Minibinder mutations against UPF0122 protein P378_18615

The target was UPF0122 protein P378_18615 from Bacillota, possibly a single domain of it.

Target sequence: MKEFHKINLLYDFYGSLLTERQQNFIELYYGDDLSLGEIAEQFDVTRQAVHDTLKRAEQTLGTYEEKLGLVDKFSKEYRSIEEALHLIQRYQTGLEPDGLEKTKEILESILKNRQEF

Starting binder: SRLFRIYHQPSKLIYALKELLDSADSDDEDDDEAKREAERLMKFLEDYIRRLRPIFRYDDDDDS

Modelled complex:
């Protein structure tokens, strides 16, 4: 199950770089929950051919993430925003007197990292 | 799809954050202004996280 979420996230960032066949198989298997056999029947290929195509597609998605790191970067920003929310919530209840300042620092860091056009 | 929409929202987030931070850079050390600013930031962050959390539960986060 965790592999499903990982592949779908990788596919959202890098799916357009895959071949059309790879895109179709990824979407049917991971998005629509079709079995290897069902995909094989639909495309008139063997189950092994579907399995091999999916494996290559997954390896290709992983290679792009190794080179580009877009999923990791976006995930880190999301966690930083979660931390900012925690700090501002604690500031509102008096539990973190510098929570507003810390929240602003986190948000400014996100903006600064994104200014590299 | 829903994930494509999330990919586009980081840009909207950046513009919204910039706008919020720009409006908060005045004399925000006043107690009442700081409290209102904190409330605006908190509401924005809560809404943003609520939209994104289901997508980033790829760590066995079934108790969410």
């Amino acid at each position: 199950m965790k592999e499903f979420h990982k592949i779908n996230l990788l596919y959202d960032f890098y799916g357009s770089l895959l071949t059309e066949r790879q895109q179709n198989f990824i979407e049917l298997y991971y998005g629509d929950d079709l079995s290897l056999g069902e995909i094989a029947e639909q495309f008139d290929v063997t189950r092994q051919a579907v399995h091999d195509t999916l494996k290559r597609a997954e390896q290709t998605l992983g290679t792009y993430e190794e080179k580009l790191g877009l999923v990791d970067k976006f995930s880190k920003e999301y966690r930083s925003i979660e931390e900012a929310l925690h700090l501002i919530q604690r500031y509102q209840t008096g539990l973190e007197p510098d929570g507003l300042e810390k929240t602003k620092e986190i948000l400014e860091s996100i903006l600064k990292n994104r200014q590299e056009f | 799809s829903r994930l494509f929409r999330i990919y586009h929202q980081p840009s909207k987030l950046i513009y919204a954050l910039k706008e919020l931070l720009d409006s908060a850079d005045s004399d925000d050390e006043d107690d009442d202004e700081a409290k209102r600013e904190a409330e605006r930031l908190m509401k924005f962050l809560e809404d943003y996280i609520r939209r994104l959390r289901p997508i980033f539960r790829y760590d066995d986060d079934d108790d969410s």

Nothing here was measured; every structure and outcome was computed.

Mutant 1. Serine 1 to tyrosine, proline 10 to serine, glutamate 46 to isoleucine and arginine 53 to glycine altered the starting binder, the first reference. Pro10 had contacted target Phe74 and Arg114, and Glu46 target Leu85; the others barely reached the target. My prediction was that these mutations greatly weakened binding. No reliable pose emerged to show why.

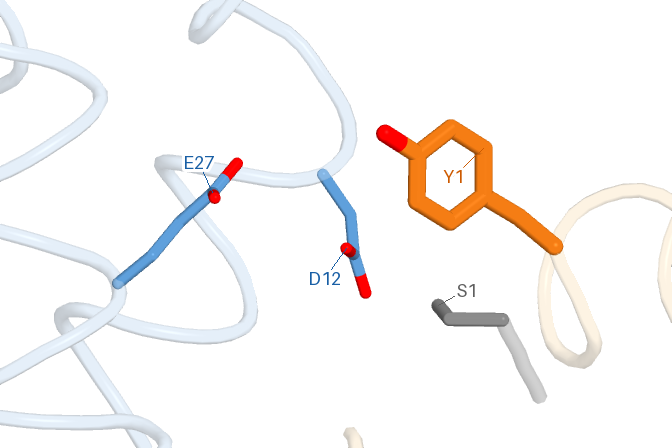
Serine 1 to tyrosine, overlaid on the earlier pose near target Asp12 and Glu27, with the old side chain gray, the new one orange and target residues blue. In every panel, a dashed line is a polar contact in that particular model; the text follows the consensus of the predictions, so the two can differ.

Mutant 2. Serine 1 to glycine came with proline 10 to phenylalanine, methionine 42 to alanine and aspartate 59 to isoleucine. Met42 had rested on target Ile88, Gln89 and Gln92, while Asp59 grazed target Lys2. All told, this mutant was predicted to bind more strongly and became the reference. Phe10 met target Phe74, and Ile59 reached target Ser75 and Arg79, perhaps outweighing the packing lost with Ala42.

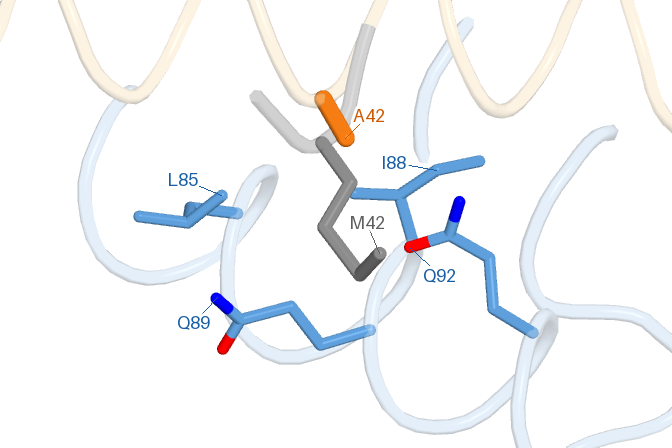
Methionine 42 to alanine, beside target Leu85, Ile88, Gln89 and Gln92.

Mutant 3. Phenylalanine 56 to asparagine accompanied aspartate 62 to glutamate and aspartate 63 to serine. Phe56 had nestled among target Leu9, Phe13, Phe74, Ser75 and Tyr78. With these in place, predicted binding was far weaker than for the reference. The pose was uncertain, but a small polar amide probably suited that largely hydrophobic patch poorly.

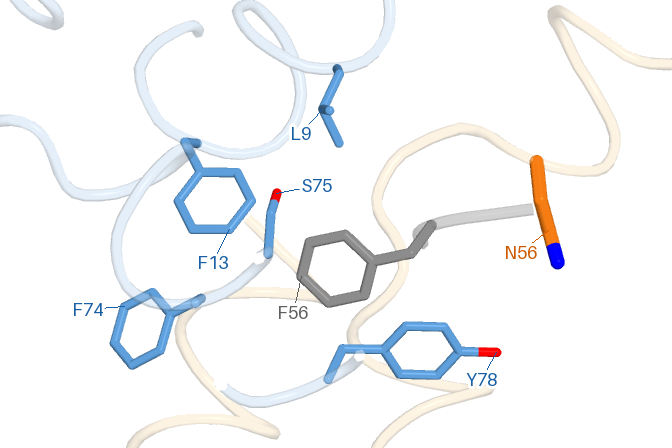
Phenylalanine 56 to asparagine, overlaid on the earlier pose among target Leu9, Phe13, Phe74 and Tyr78.

Mutant 4. The mutations were isoleucine 14 to tyrosine, leucine 17 to phenylalanine, lysine 18 to isoleucine and alanine 34 to serine. The first three, on the binder's first helix, had together covered target Leu107, Leu111 and Arg114. The prediction was that this set weakened binding. Those contacts persisted, but binder Leu21 lost target Leu107, possibly through crowding by the new rings.

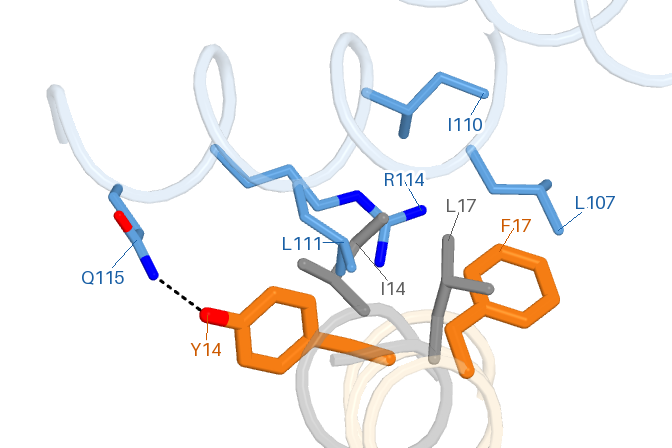
Isoleucine 14 to tyrosine and leucine 17 to phenylalanine, near target Leu107, Leu111 and Arg114.

Mutant 5. Glycine 1 to glutamine joined glutamate 37 to lysine, leucine 45 to methionine and serine 64 to isoleucine. On the second helix, Glu37 had formed a salt bridge with target Lys104, and Leu45 had touched target Ile81, Ala84, Leu85 and Leu107. Overall, the mutant was modelled to bind more weakly. Lys37 left the interface, plausibly repelled by like charge, and Met45 traded target Leu107 for Ile88 and Thr103.

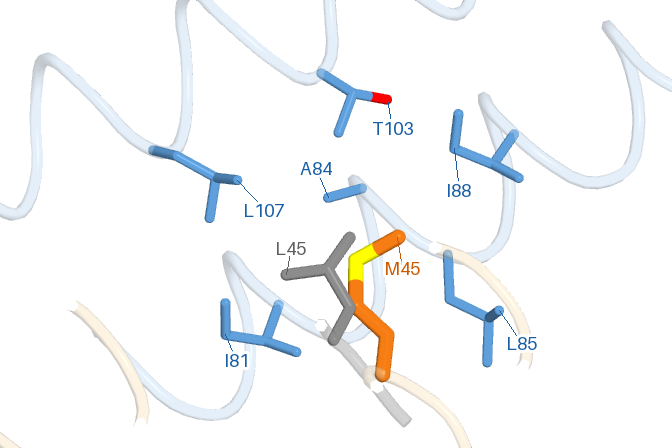
Leucine 45 to methionine, among target Ile81, Ala84, Leu85, Ile88, Thr103 and Leu107.

Mutant 6. Isoleucine 6 to lysine, tyrosine 7 to phenylalanine and alanine 42 to arginine came together. Ile6 had touched target Asp12 and Phe13, and Tyr7 target Phe74. With these mutations, computed binding was about the same as for the reference, which was kept. Lys6 lost target Phe13 while Arg42 hydrogen-bonded to target Gln92, so losses and gains may have cancelled.

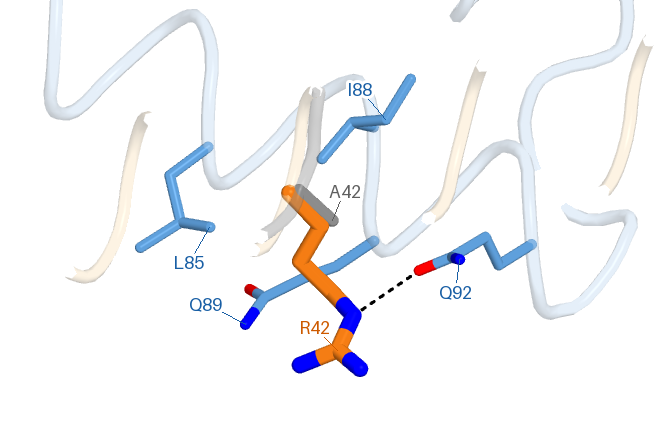
Alanine 42 to arginine, beside target Ile88 and Gln92.

Mutant 7. This combined isoleucine 14 to leucine, leucine 17 to valine, tyrosine 58 to glutamate and isoleucine 59 to methionine. Leu17 had spanned target Leu107 and Leu111, and Tyr58 had leaned on target His5. My prediction was that the combination weakened binding. Leu14 gained target Leu111, but Val17 lost it, and Met59 left target Ser75 and Arg79 for Leu9. Either loss could have mattered.

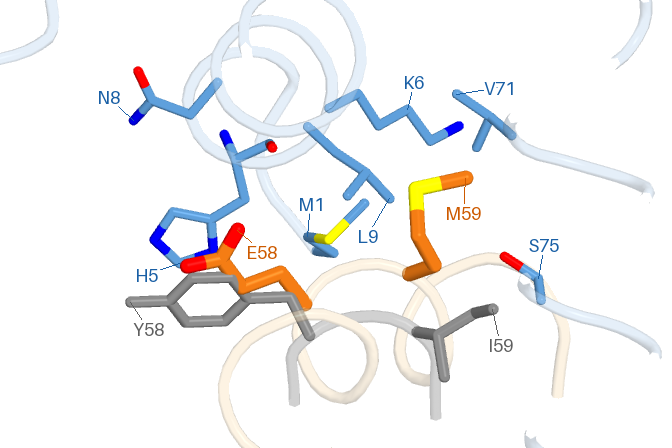
Isoleucine 59 to methionine and tyrosine 58 to glutamate, near target His5, Leu9 and Ser75.

Mutant 8. Leucine 17 to lysine accompanied glutamate 46 to aspartate and aspartate 63 to asparagine. Leu17 and Glu46 had both rested on target leucines; Asp63 had no lasting partner. All told, the mutant was expected to bind more weakly. Asp46 kept target Leu85, but Lys17 disengaged and the binder shifted, suggesting that charge was unwelcome beside target Leu107 and Leu111.

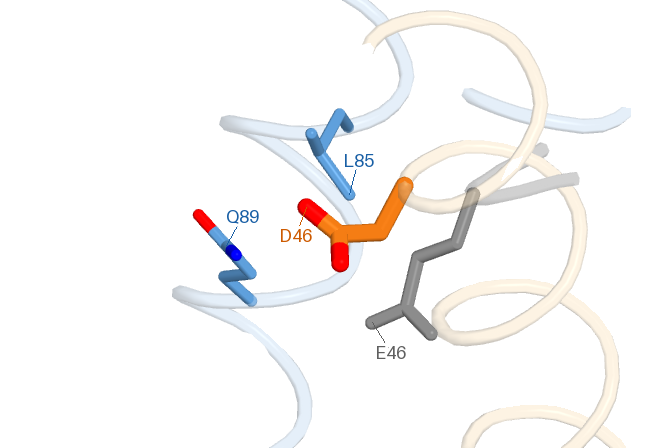
Glutamate 46 to aspartate, beside target Leu85 and Gln89.

Mutant 9. The mutations were arginine 2 to leucine, leucine 21 to methionine, glutamate 37 to arginine and glutamate 46 to aspartate. Arg2 and Glu37 had formed salt bridges with target Asp12 and Lys104, respectively. With these changes, predicted binding was weaker than for the reference. The pose moved, and Met21 met target Leu100 and Lys104. Both bridges disappeared, which probably contributed.

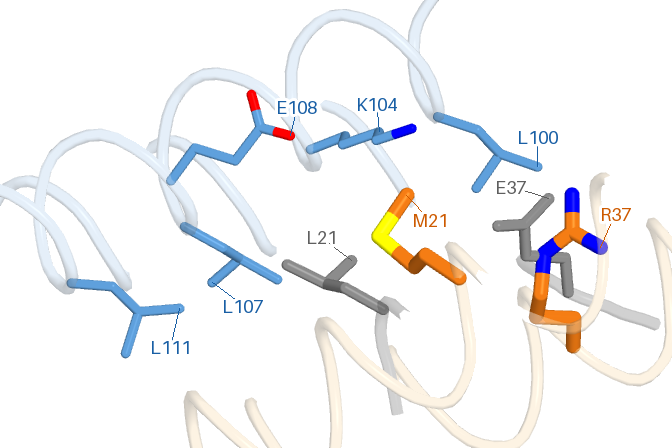
Leucine 21 to methionine and glutamate 37 to arginine, near target Leu100, Lys104 and Leu107.

Mutant 10. Glutamate 39 to aspartate joined tyrosine 58 to isoleucine and isoleucine 59 to valine. Glu39 had grazed target Gln92, Tyr58 had touched target His5, and Ile59 target Ser75 and Arg79. The prediction was that these left binding essentially unchanged, so the reference stayed. Asp39 hydrogen-bonded to target Gln92 and Ile58 found target Tyr78, perhaps compensating for the loosely engaged Val59.

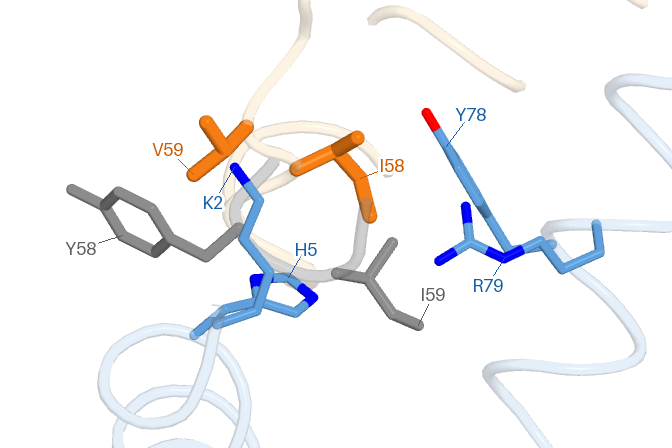
Isoleucine 59 to valine and tyrosine 58 to isoleucine, near target His5, Tyr78 and Arg79, with the old binder overlaid on the new pose.

Mutant 11. Leucine 17 to glutamine came with leucine 21 to aspartate and leucine 52 to isoleucine. The first two had covered target Leu107, Glu108 and Leu111, and Leu52 target Tyr78. Altogether, the mutant was modelled to bind more weakly. In a shifted pose, Ile52 kept its partner, Gln17 turned to target Tyr91 and Leu100, and Asp21 lost contact. Polar groups likely matched the target's leucines poorly.

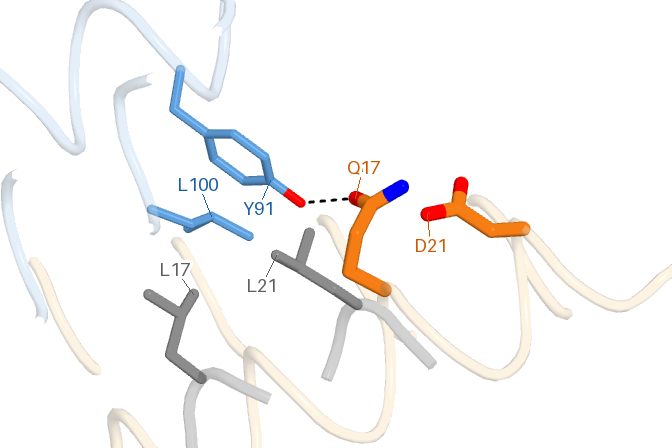
Leucine 17 to glutamine and leucine 21 to aspartate, near target Tyr91 and Leu100, with the old binder overlaid on the new pose.

Mutant 12. This combined leucine 3 to lysine, phenylalanine 10 to methionine and isoleucine 59 to tryptophan. Leu3 had touched target Phe13 and Leu70, Phe10 target Phe74, and Ile59 target Ser75 and Arg79. With these in place, predicted binding was stronger, and the mutant became the reference. Lys3 had no stable partner, and Met10 kept target Phe74. Trp59 spread across target Lys6, Leu9, Leu10, Glu65, Val71 and Ser75; its broad ring plausibly helped, though it was never tested alone.

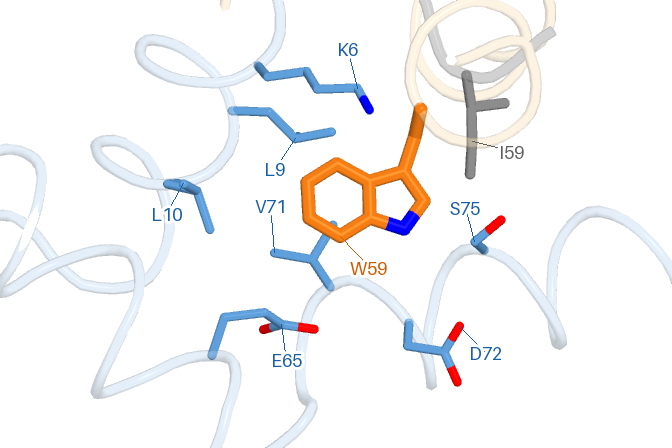
Isoleucine 59 to tryptophan, among target Lys6, Leu9, Leu10, Glu65, Val71 and Ser75.

Mutant 13. Isoleucine 14 to leucine was made alone. Ile14 had rested against target Arg114. My prediction was that it strengthened binding, and this became the reference. Leu14 added target Ile110, Leu111 and Phe117, while binder Tyr7 and Ser11 hydrogen-bonded to target Glu116. Branching farther from the backbone probably fitted this patch better, a benefit that other mutations may have masked in mutant 7.

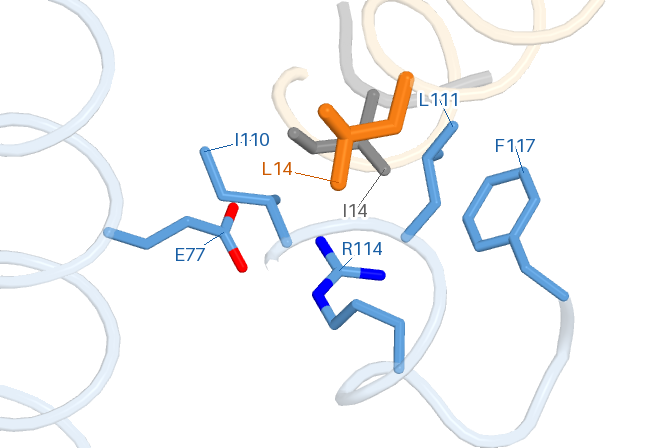
Isoleucine 14 to leucine, beside target Ile110, Leu111, Arg114 and Phe117.

Mutant 14. Leucine 45 to phenylalanine was made alone. Leu45 had sat among target Ile81, Ala84, Leu85 and Leu107. All told, the mutant was predicted to bind far more weakly. Phe45 kept those neighbours and added target Thr103, yet binder Arg2, Lys3 and Phe4 lost contacts. The bulky ring may have wedged the helices apart, unsettling the binder's N-terminal loop.

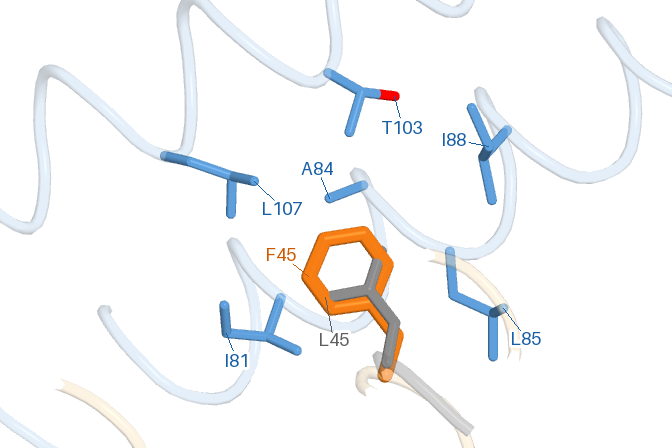
Leucine 45 to phenylalanine, among target Ile81, Ala84, Leu85, Thr103 and Leu107.

Mutant 15. Lysine 3 to leucine was made alone. In the current reference, Lys3 lay against target Tyr11, Gly15 and Ser16 and hydrogen-bonded to target Gln23. With leucine in place, computed binding was weaker than for the reference. Leu3 only brushed target Asp12 and Ser16, suggesting that lysine's reach and polar tip mattered.

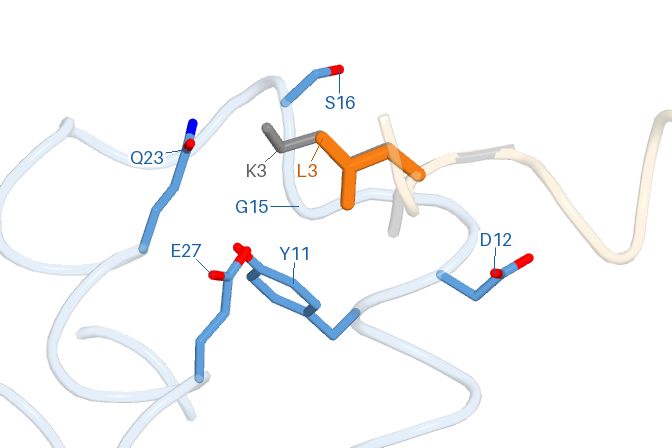
Lysine 3 to leucine, near target Tyr11, Asp12, Ser16 and Gln23.

Mutant 16. Lysine 3 to leucine and leucine 45 to phenylalanine joined tyrosine 58 to glutamate and tryptophan 59 to isoleucine. Tyr58 had touched target Lys2 and His5, and Trp59 the patch around target Leu9 and Val71. The prediction was that these greatly weakened binding. The binder shifted, Glu58 hydrogen-bonded to target His5, and Ile59 only skimmed target Leu9. Losing tryptophan may have compounded two individually unfavorable mutations.

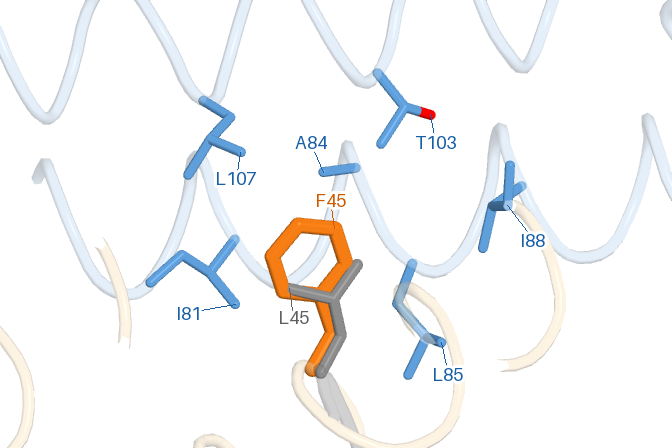
Leucine 45 to phenylalanine in the combined mutant, near target Ile81, Ala84, Leu85 and Thr103.

Mutant 13 was the best design, predicted to bind far more strongly than the start through a confidently modelled interface. It carried Gly1, Lys3, Met10, Leu14, Ala42 and Trp59.

Final binder: GRKFRIYHQMSKLLYALKELLDSADSDDEDDDEAKREAERLAKFLEDYIRRLRPIFRYWDDDDS

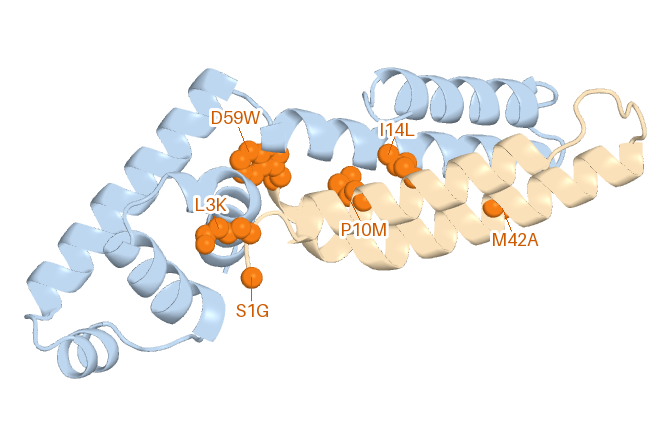
The final complex, with the target pale blue, the binder pale orange and side chains differing from the start as orange spheres.

The predictions favored a closely fitted hydrophobic face with polar edges. Single mutations supported three binder residues: Leu14 against target Ile110, Leu111 and Phe117; Leu45 against target Ile81, Ala84 and Leu85; and Lys3 reaching target Gln23. Combined mutations suggested, less firmly, Leu17 on target Leu107, aromatic Phe56 and Trp59 around target Leu9, and acidic Glu37 opposite target Lys104. The predictions argued against extra bulk at binder position 45 and, more tentatively, against polar residues at 17 or 56 and positive charge at 37.